# A nanobody against dTDP-4-dehydrorhamnose 3,5-epimerase

The binder covers a patch of strands, neighbouring loops and a little helix on dTDP-4-dehydrorhamnose 3,5-epimerase from unclassified Betaproteobacteria. All structures and mutation effects here are computed, not measured.

Target: MKCSNLGVFTEVKVIQNTIHEDKRGFFLEAFNKKILFKYLSEEINFVQDNHSRSKKGVIRGLHFQRNPFAQAKLIRVTKGAILDVVVDIRLTSKNFGKWASIEINEKNAYMLFIPEGFAHGFLTIENNTDVLYKTNNFYTPDSDGSLLWNDPDIGINWELKSYKIENPIISKKDRNALNLGELNEKKLLFP

Starting nanobody: QVQLVESGGGSVQAGGSLRLSCAASGSIDSINIMAWFRQAPGKGREGVAVIDFNPYYADAVKGRFTISQDNAKNTLYLQMNSLKPEDTAMYYCAAVESFYGRSQALRPENYDYWGQGTQVTVSS

The two are predicted to dock like this:
Amino acid sequence: MKCSNLGVFTEVKVIQNTIHEDKRGFFLEAFNKKILFKYLSEEINFVQDNHSRSKKGVIRGLHFQRNPFAQAKLIRVTKGAILDVVVDIRLTSKNFGKWASIEINEKNAYMLFIPEGFAHGFLTIENNTDVLYKTNNFYTPDSDGSLLWNDPDIGINWELKSYKIENPIISKKDRNALNLGELNEKKLLFP
Amino acid sequence: QVQLVESGGGSVQAGGSLRLSCAASGSIDSINIMAWFRQAPGKGREGVAVIDFNPYYADAVKGRFTISQDNAKNTLYLQMNSLKPEDTAMYYCAAVESFYGRSQALRPENYDYWGQGTQVTVSS
């Protein structure tokens, strides 16, 4: 296992799994808390596992959950591929409003650790893509938050042209999310 | 400390080919992304090609340039075919420990380690 930063964020970790292959297939340790927590320098109590399947061109996000029910996430892809995106939404961070992305797919088997204080979303770049992730707090509807996927002040490059996706498929909720400035005005971000 | 040394530059007529090499040494186990950049006279450095798991190219070089890596020799390559006068530049090898997605990996400000450069000159 190798653990590296994503972009400018020292808190967001890319985990490169060791894959053991033979003629029968492969084996990897998808979650080993002893090894993972050594690299994170903290223990995370993951309490909920989520699974989504999406077709090519779907964008989900950007999502977060507000304090005191904020969520850290551990993301993996068991089939297909995504472009995963994080945005720093901590008001006092030197990186506030900055974003980073990484392609996660079944072949590279990367995992992404996203601490609390980040908004998260992804673009599905293959059909029938399975995204699995762990969270350290239960889903809490009253604390659920959304950040506009195409906020021009953030300037996320979803690589749509490169992935040959003209019209991303986005839920009504995600299309109509507030932008970063509006969330800030309503005091719905992290301190 | 990571050291990068480029070689293989030179002069060639339009339509010709060159192959650039970048030898990496030192604390290279921490490197996740390697890339080629170029700088034409009077211009800023621009991304040419990147490799981490899969290659990614700037639009101007797609289909003409191929980035590749030999991990056993810790060497990065750039095969440049169908060269044009506008490809004339100093070519730099670069490396970074953090991951960056696609177009973000073409930004020179995201790289920690740089080679000295090798000149490529394409005459018409």

Numbering is sequential along each chain, not by an antibody scheme. Each trial mutates the running best, initially the starting nanobody, and is compared with it.

## Trial 1

What does S98L+F99P+Y100N do in CDR3?

Result: The predicted effect is strongly negative, with no reliable pose. F99 lies against target S4, V14, Q16, I102 and Y110 and pairs its backbone with N5 and G7. Proline lacks the amide hydrogen for such pairing, one plausible cause.

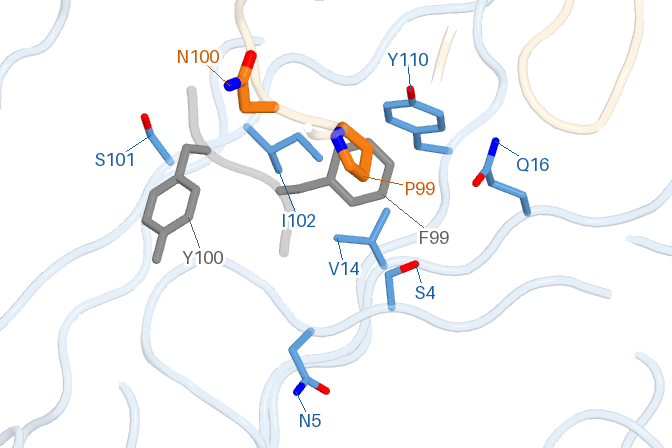
F99P and Y100N near target N5, V14 and I102, with old side chains gray, new ones orange and target residues blue. The close-ups each come from a single predicted structure, whose polar contacts are dashed; the text goes by what most predictions agree on, which may be fewer bonds.

## Trial 2

How does F53T+Y56I+S98P fare?

Result: A large negative effect is predicted, and placement becomes uncertain. In CDR2, F53 rests on target K107 and N108, which threonine may be too short to cover. Proline also removes the hydroxyl of S98, a residue that hydrogen-bonds to target G7.

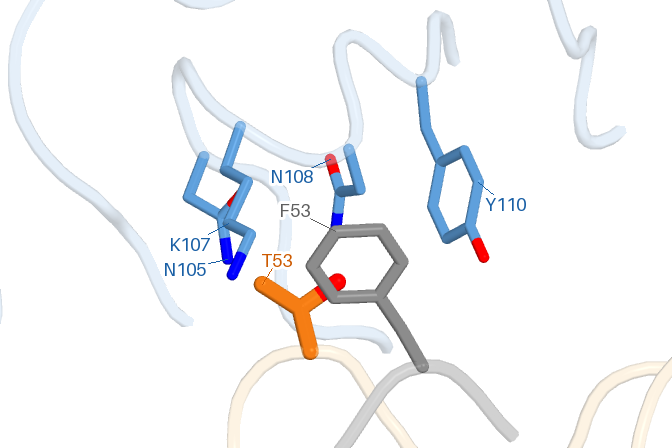
F53T beside target K107, N108 and Y110.

## Trial 3

What follows from F99V+Y100F+R102F?

Result: The predicted effect is strongly negative. No dependable complex emerges. R102, in CDR3, forms a salt bridge with target E103 and hydrogen bonds with S162 and Y163. Phenylalanine can supply neither, while valine shrinks the well-packed side chain at 99.

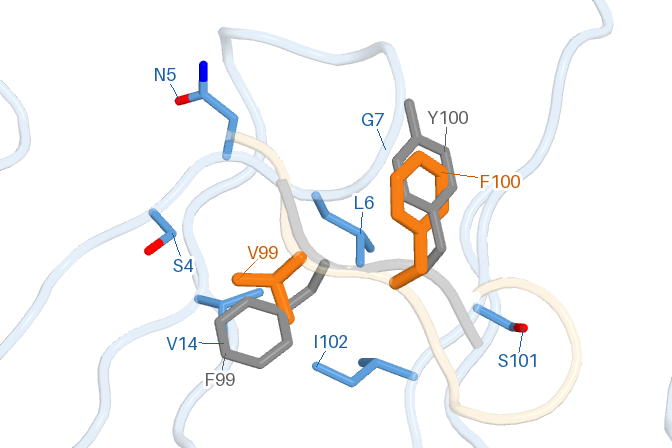
F99V and Y100F near target G7, V14 and I102.

## Trial 4

What happens with N32S+R102V?

Result: The predicted effect is negative. In CDR1, N32 hydrogen-bonds to target K2, S4 and Q16, whereas serine reaches only S4. V102 gives up the salt bridge and only grazes target E159 and Y163. Either loss could contribute.

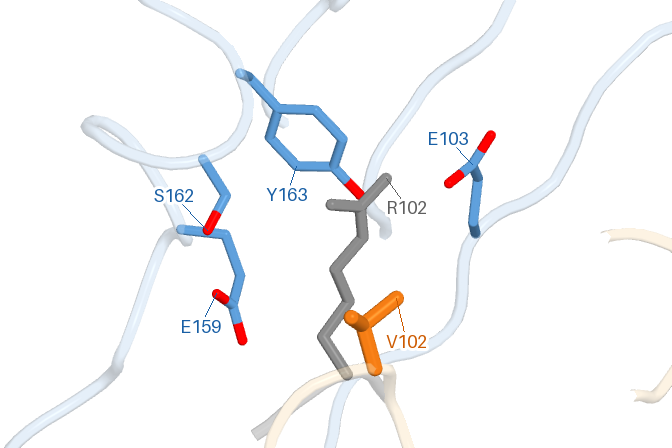
R102V with target E103, E159, S162 and Y163.

## Trial 5

How does Y56S+R102K compare?

Result: The effect is predicted to be strongly negative, leaving no trustworthy pose. Lysine keeps the charge but lacks arginine's branched set of hydrogen-bond donors. Y56 only brushes target E159 and S162, though losing its ring may also matter.

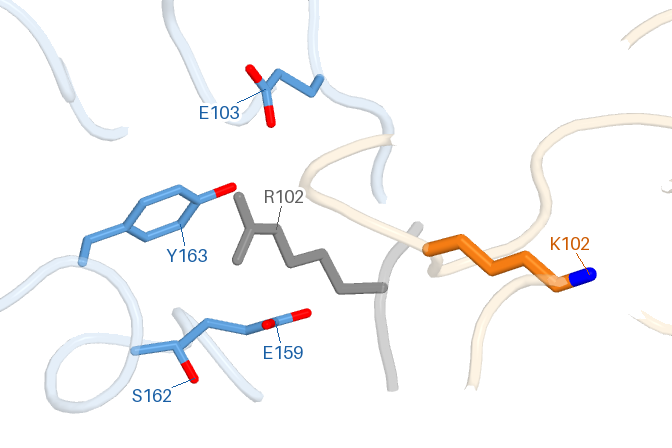
R102K with target E103, E159, S162 and Y163.

## Trial 6

What does E97Q+S98T+S103N do in CDR3?

Result: Its predicted effect is negative. Q97 skims target S4 as before, but T98 loses the hydrogen bond to target G7. N103 keeps a backbone bond to target E159 while losing serine's other bonds to N157 and E159. Polar replacements apparently need suitable geometry too.

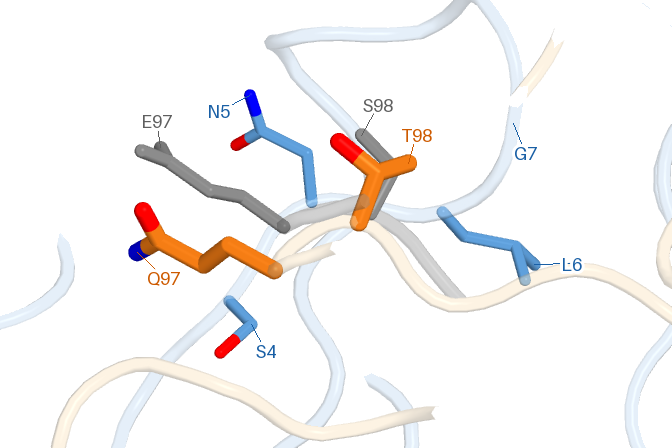
S98T and E97Q beside target S4, N5 and G7.

## Trial 7

How does N32I+F99V+R102I fare?

Result: The prediction is a large negative effect, without a credible pose. Aliphatic side chains replace an amide, a ring and a charge. Losing F99's broad packing and R102's bond to target E103 is a likely, though unisolated, cause.

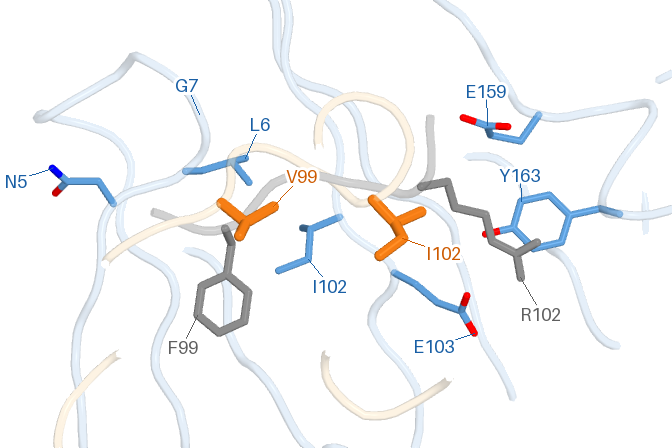
F99V and R102I laid onto the earlier pose, near target I102, E103 and Y163.

## Trial 8

What comes of D29N+I31P in CDR1?

Result: The predicted effect is negative. Both positions lose their backbone hydrogen bonds to target K2, and binder Q104 loses its bond to target W99. New links from binder S30 to target K2 and binder R102 to target E159 apparently fail to compensate.

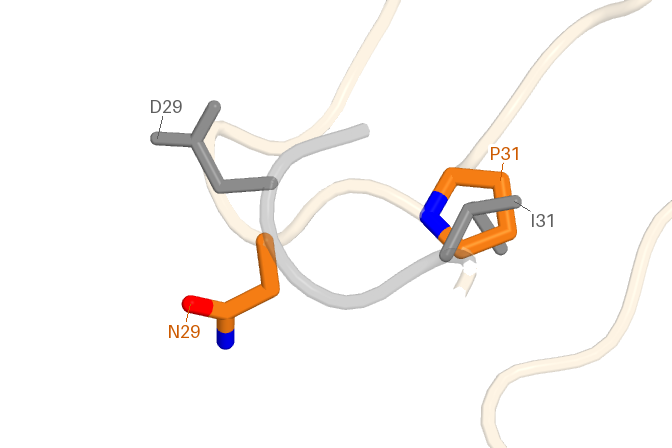
D29N and I31P, with no target residue close enough to draw.

## Trial 9

What about D29Y+Y100K+R102T?

Result: A strongly negative effect is predicted, and the binder's position is unresolved. Y100 rests on target G7, where the lack of a side chain may suit a flat ring better than lysine. T102 also cannot form a salt bridge with target E103.

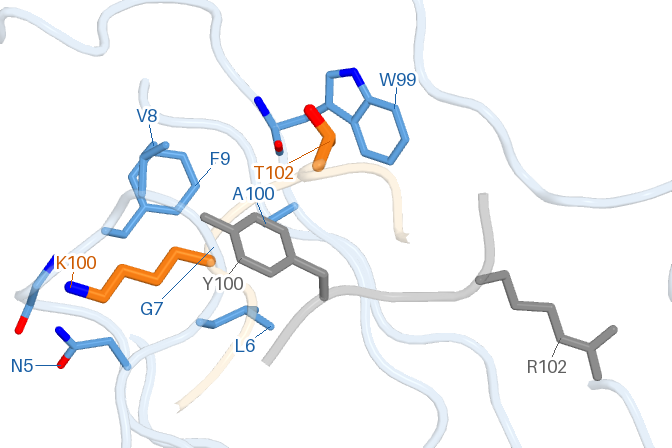
R102T and Y100K laid onto the earlier pose, near target G7, V8 and W99.

## Trial 10

How does N32S+Y100F+R102F compare?

Result: The predicted effect is strongly negative. S32 bonds only to target S4, and F100 still covers target G7. F102 lies against target L83, E103, E159 and Y163, suggesting that packing cannot replace arginine's polar bonds among these acidic residues.

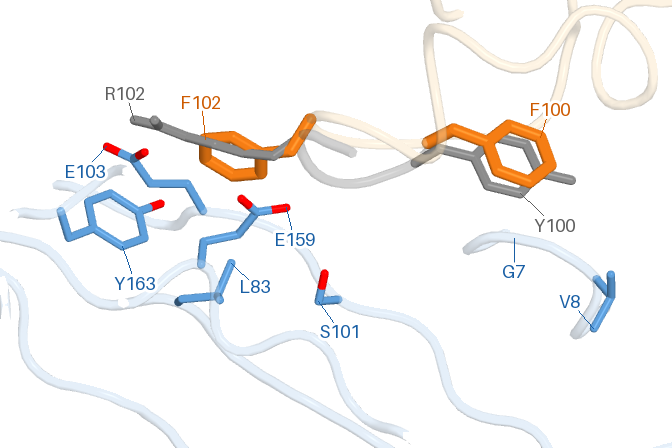
R102F and Y100F near target G7, L83, E103 and Y163.

## Trial 11

What does S30Y+Y100I do?

Result: The predicted effect is large and negative, with no settled pose. S30 scarcely meets target K2, so tyrosine adds bulk at the rim. Branched isoleucine may fit target G7 less well than Y100's ring. Their contributions cannot be separated.

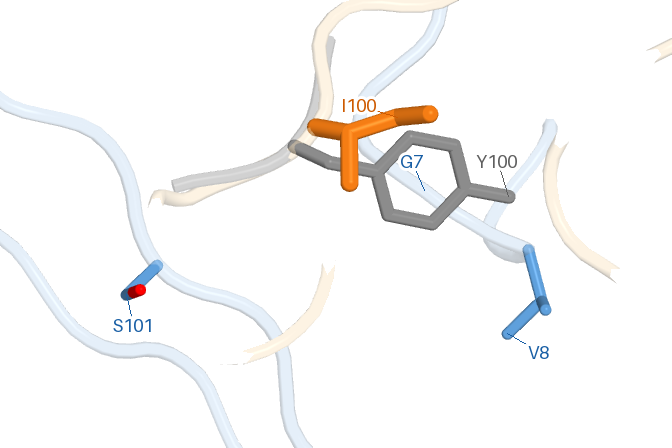
Y100I near target G7, V8 and S101.

## Trial 12

What follows from Y100D+S103G?

Result: The effect is predicted to be strongly negative, and no reliable complex forms. Aspartate replaces the ring over target G7 with a charge. Glycine removes the hydroxyl facing target N157 and E159 and may loosen CDR3.

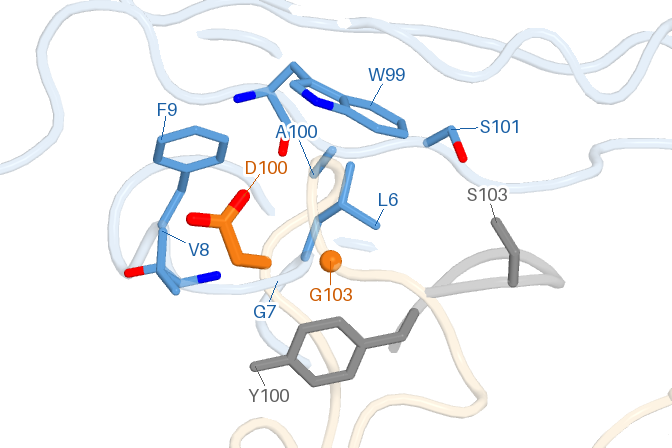
Y100D and S103G laid onto the earlier pose, near target G7, W99 and S101.

## Trial 13

How does S30L+N32F+F53L fare?

Result: Its predicted effect is strongly negative. L30 makes no lasting contact, F32 trades hydrogen bonds for packing on target S4, and L53 shifts from target K107 toward Y110. Binder D29 loses target K2, while F99 exchanges target S4 and Q16 for L6. The added bulk may displace the loops.

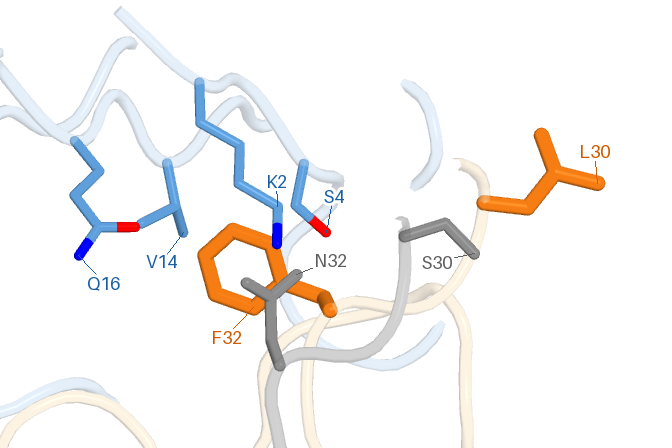
N32F and S30L near target K2, S4, V14 and Q16.

## Trial 14

What happens with N32G+S98A+Y100F?

Result: A large negative effect is predicted. G32 only grazes target K2 and S4, and A98 keeps its packing but loses the bond to target G7. Binder Q104's bond to target W99 also goes. F100 still covers G7, so contacts reveal no role for the missing hydroxyl.

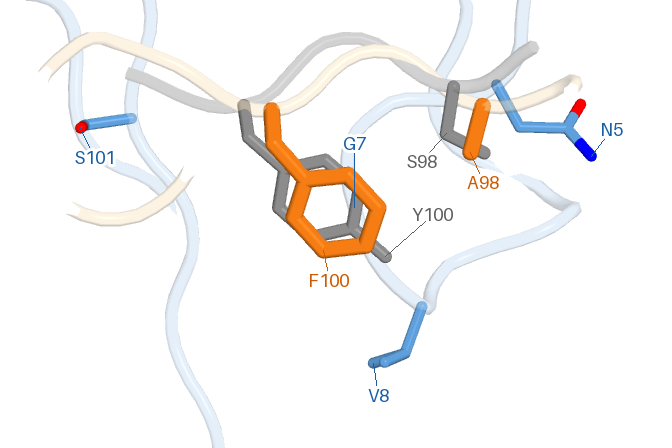
S98A and Y100F near target N5, G7 and S101.

## Trial 15

What does S30A+Y56F+F99Y do?

Result: The predicted effect is positive, and this becomes the running best. Y99 keeps the backbone pairing and packs against target L6, V14, I102 and Y110, leaving S4 and Q16. A30 has no stable contact, and F56 remains peripheral.

Binder D52 gains a hydrogen bond to target Y110, and R102 a salt bridge to target E159. These may outweigh the bonds lost from binder N32, G101 and Q104 to target K2, S101 and W99, respectively. No single mutation can be credited.

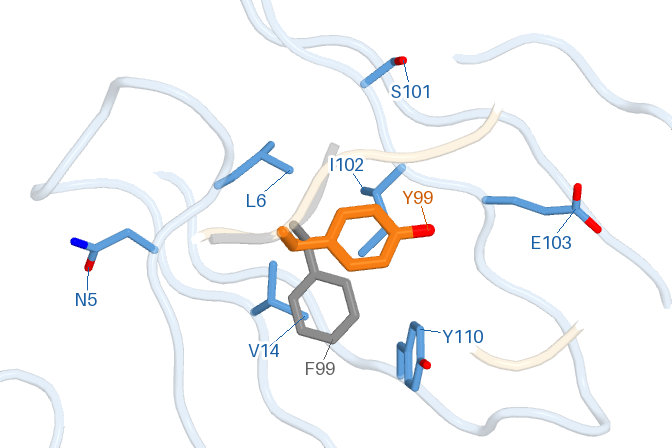
F99Y among target L6, V14, I102 and Y110.

## Trial 16

How does N32L+S98N compare?

Result: A positive effect is predicted, so both mutations are carried forward. N98 preserves the hydrogen bond to the backbone of target G7. L32 gives up its bond to target S4 and makes no lasting contact. Neighbouring I31, however, moves its backbone bond from target K2 to S4 and settles against V14 and Q16. This repacking may explain the gain.

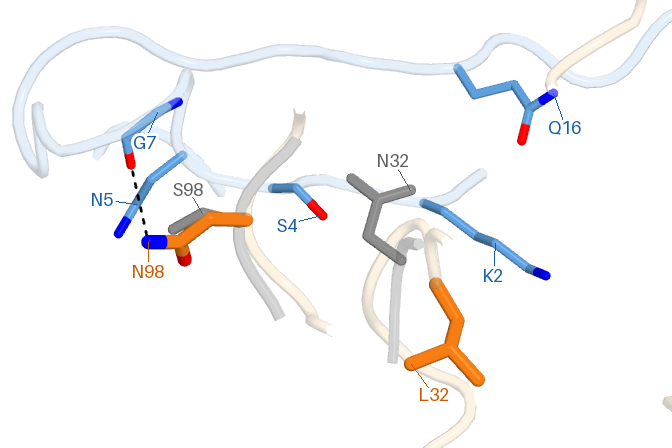
S98N and N32L near target S4, G7 and Q16.

## Trial 17

What comes of F53M+F56R in CDR2?

Result: The predicted effect is strongly negative, with no convincing pose. Flexible methionine may cover target K107 and N108 less well than a ring. Arginine adds charge near acidic target E159, but the earlier faint contact there does not explain the outcome.

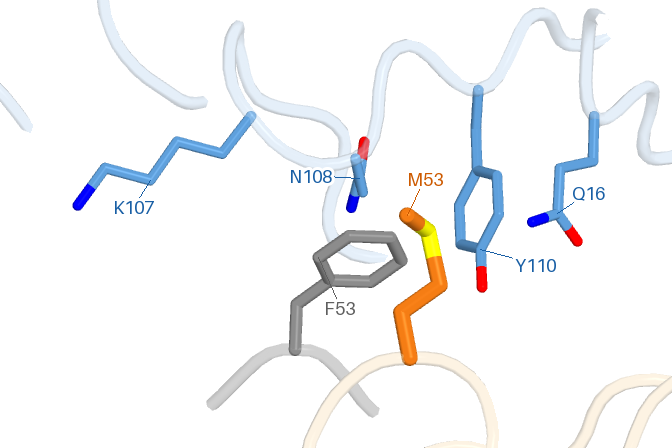
F53M near target K107, N108 and Y110.

## What the target wants

The overall best comes from trial 16. It carries S30A+N32L+Y56F+S98N+F99Y and has a confidently predicted interface.

Final nanobody: QVQLVESGGGSVQAGGSLRLSCAASGSIDAILIMAWFRQAPGKGREGVAVIDFNPFYADAVKGRFTISQDNAKNTLYLQMNSLKPEDTAMYYCAAVENYYGRSQALRPENYDYWGQGTQVTVSS

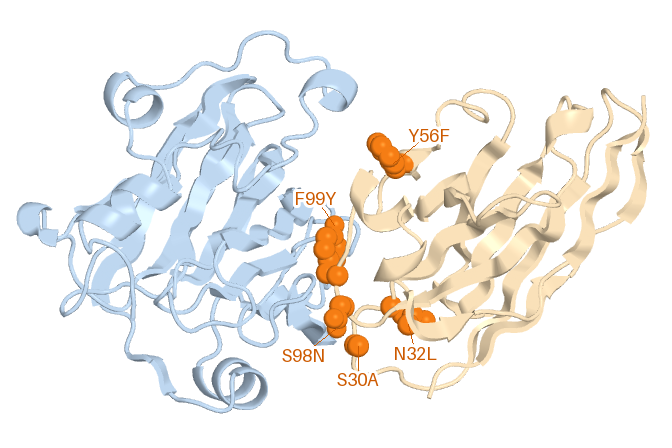
The final complex, with the target pale blue, the binder pale orange and side chains that differ from the start as orange spheres.

The predictions favor an interface carried by CDR3. Binder position 99 suits an aromatic side chain against target V14, I102 and Y110, with its backbone paired to N5 and G7. Serine or asparagine at 98 and tyrosine at 100 also engage target G7. Arginine at 102 serves target E103, S162 and Y163, while serine at 103 bonds to target N157 and E159.

Around this core, the predictions favor binder I31 against target V14 and Q16, D52 bonded to target Y110, and F53 on target K107 and N108. Position 32 need not be polar.

They disfavor proline at 31, 98 or 99, bulk at 30, loss of the ring at 53, 56 or 99, and every tested replacement of Y100, R102 or S103. Because mutations always came in groups, these preferences remain inferences.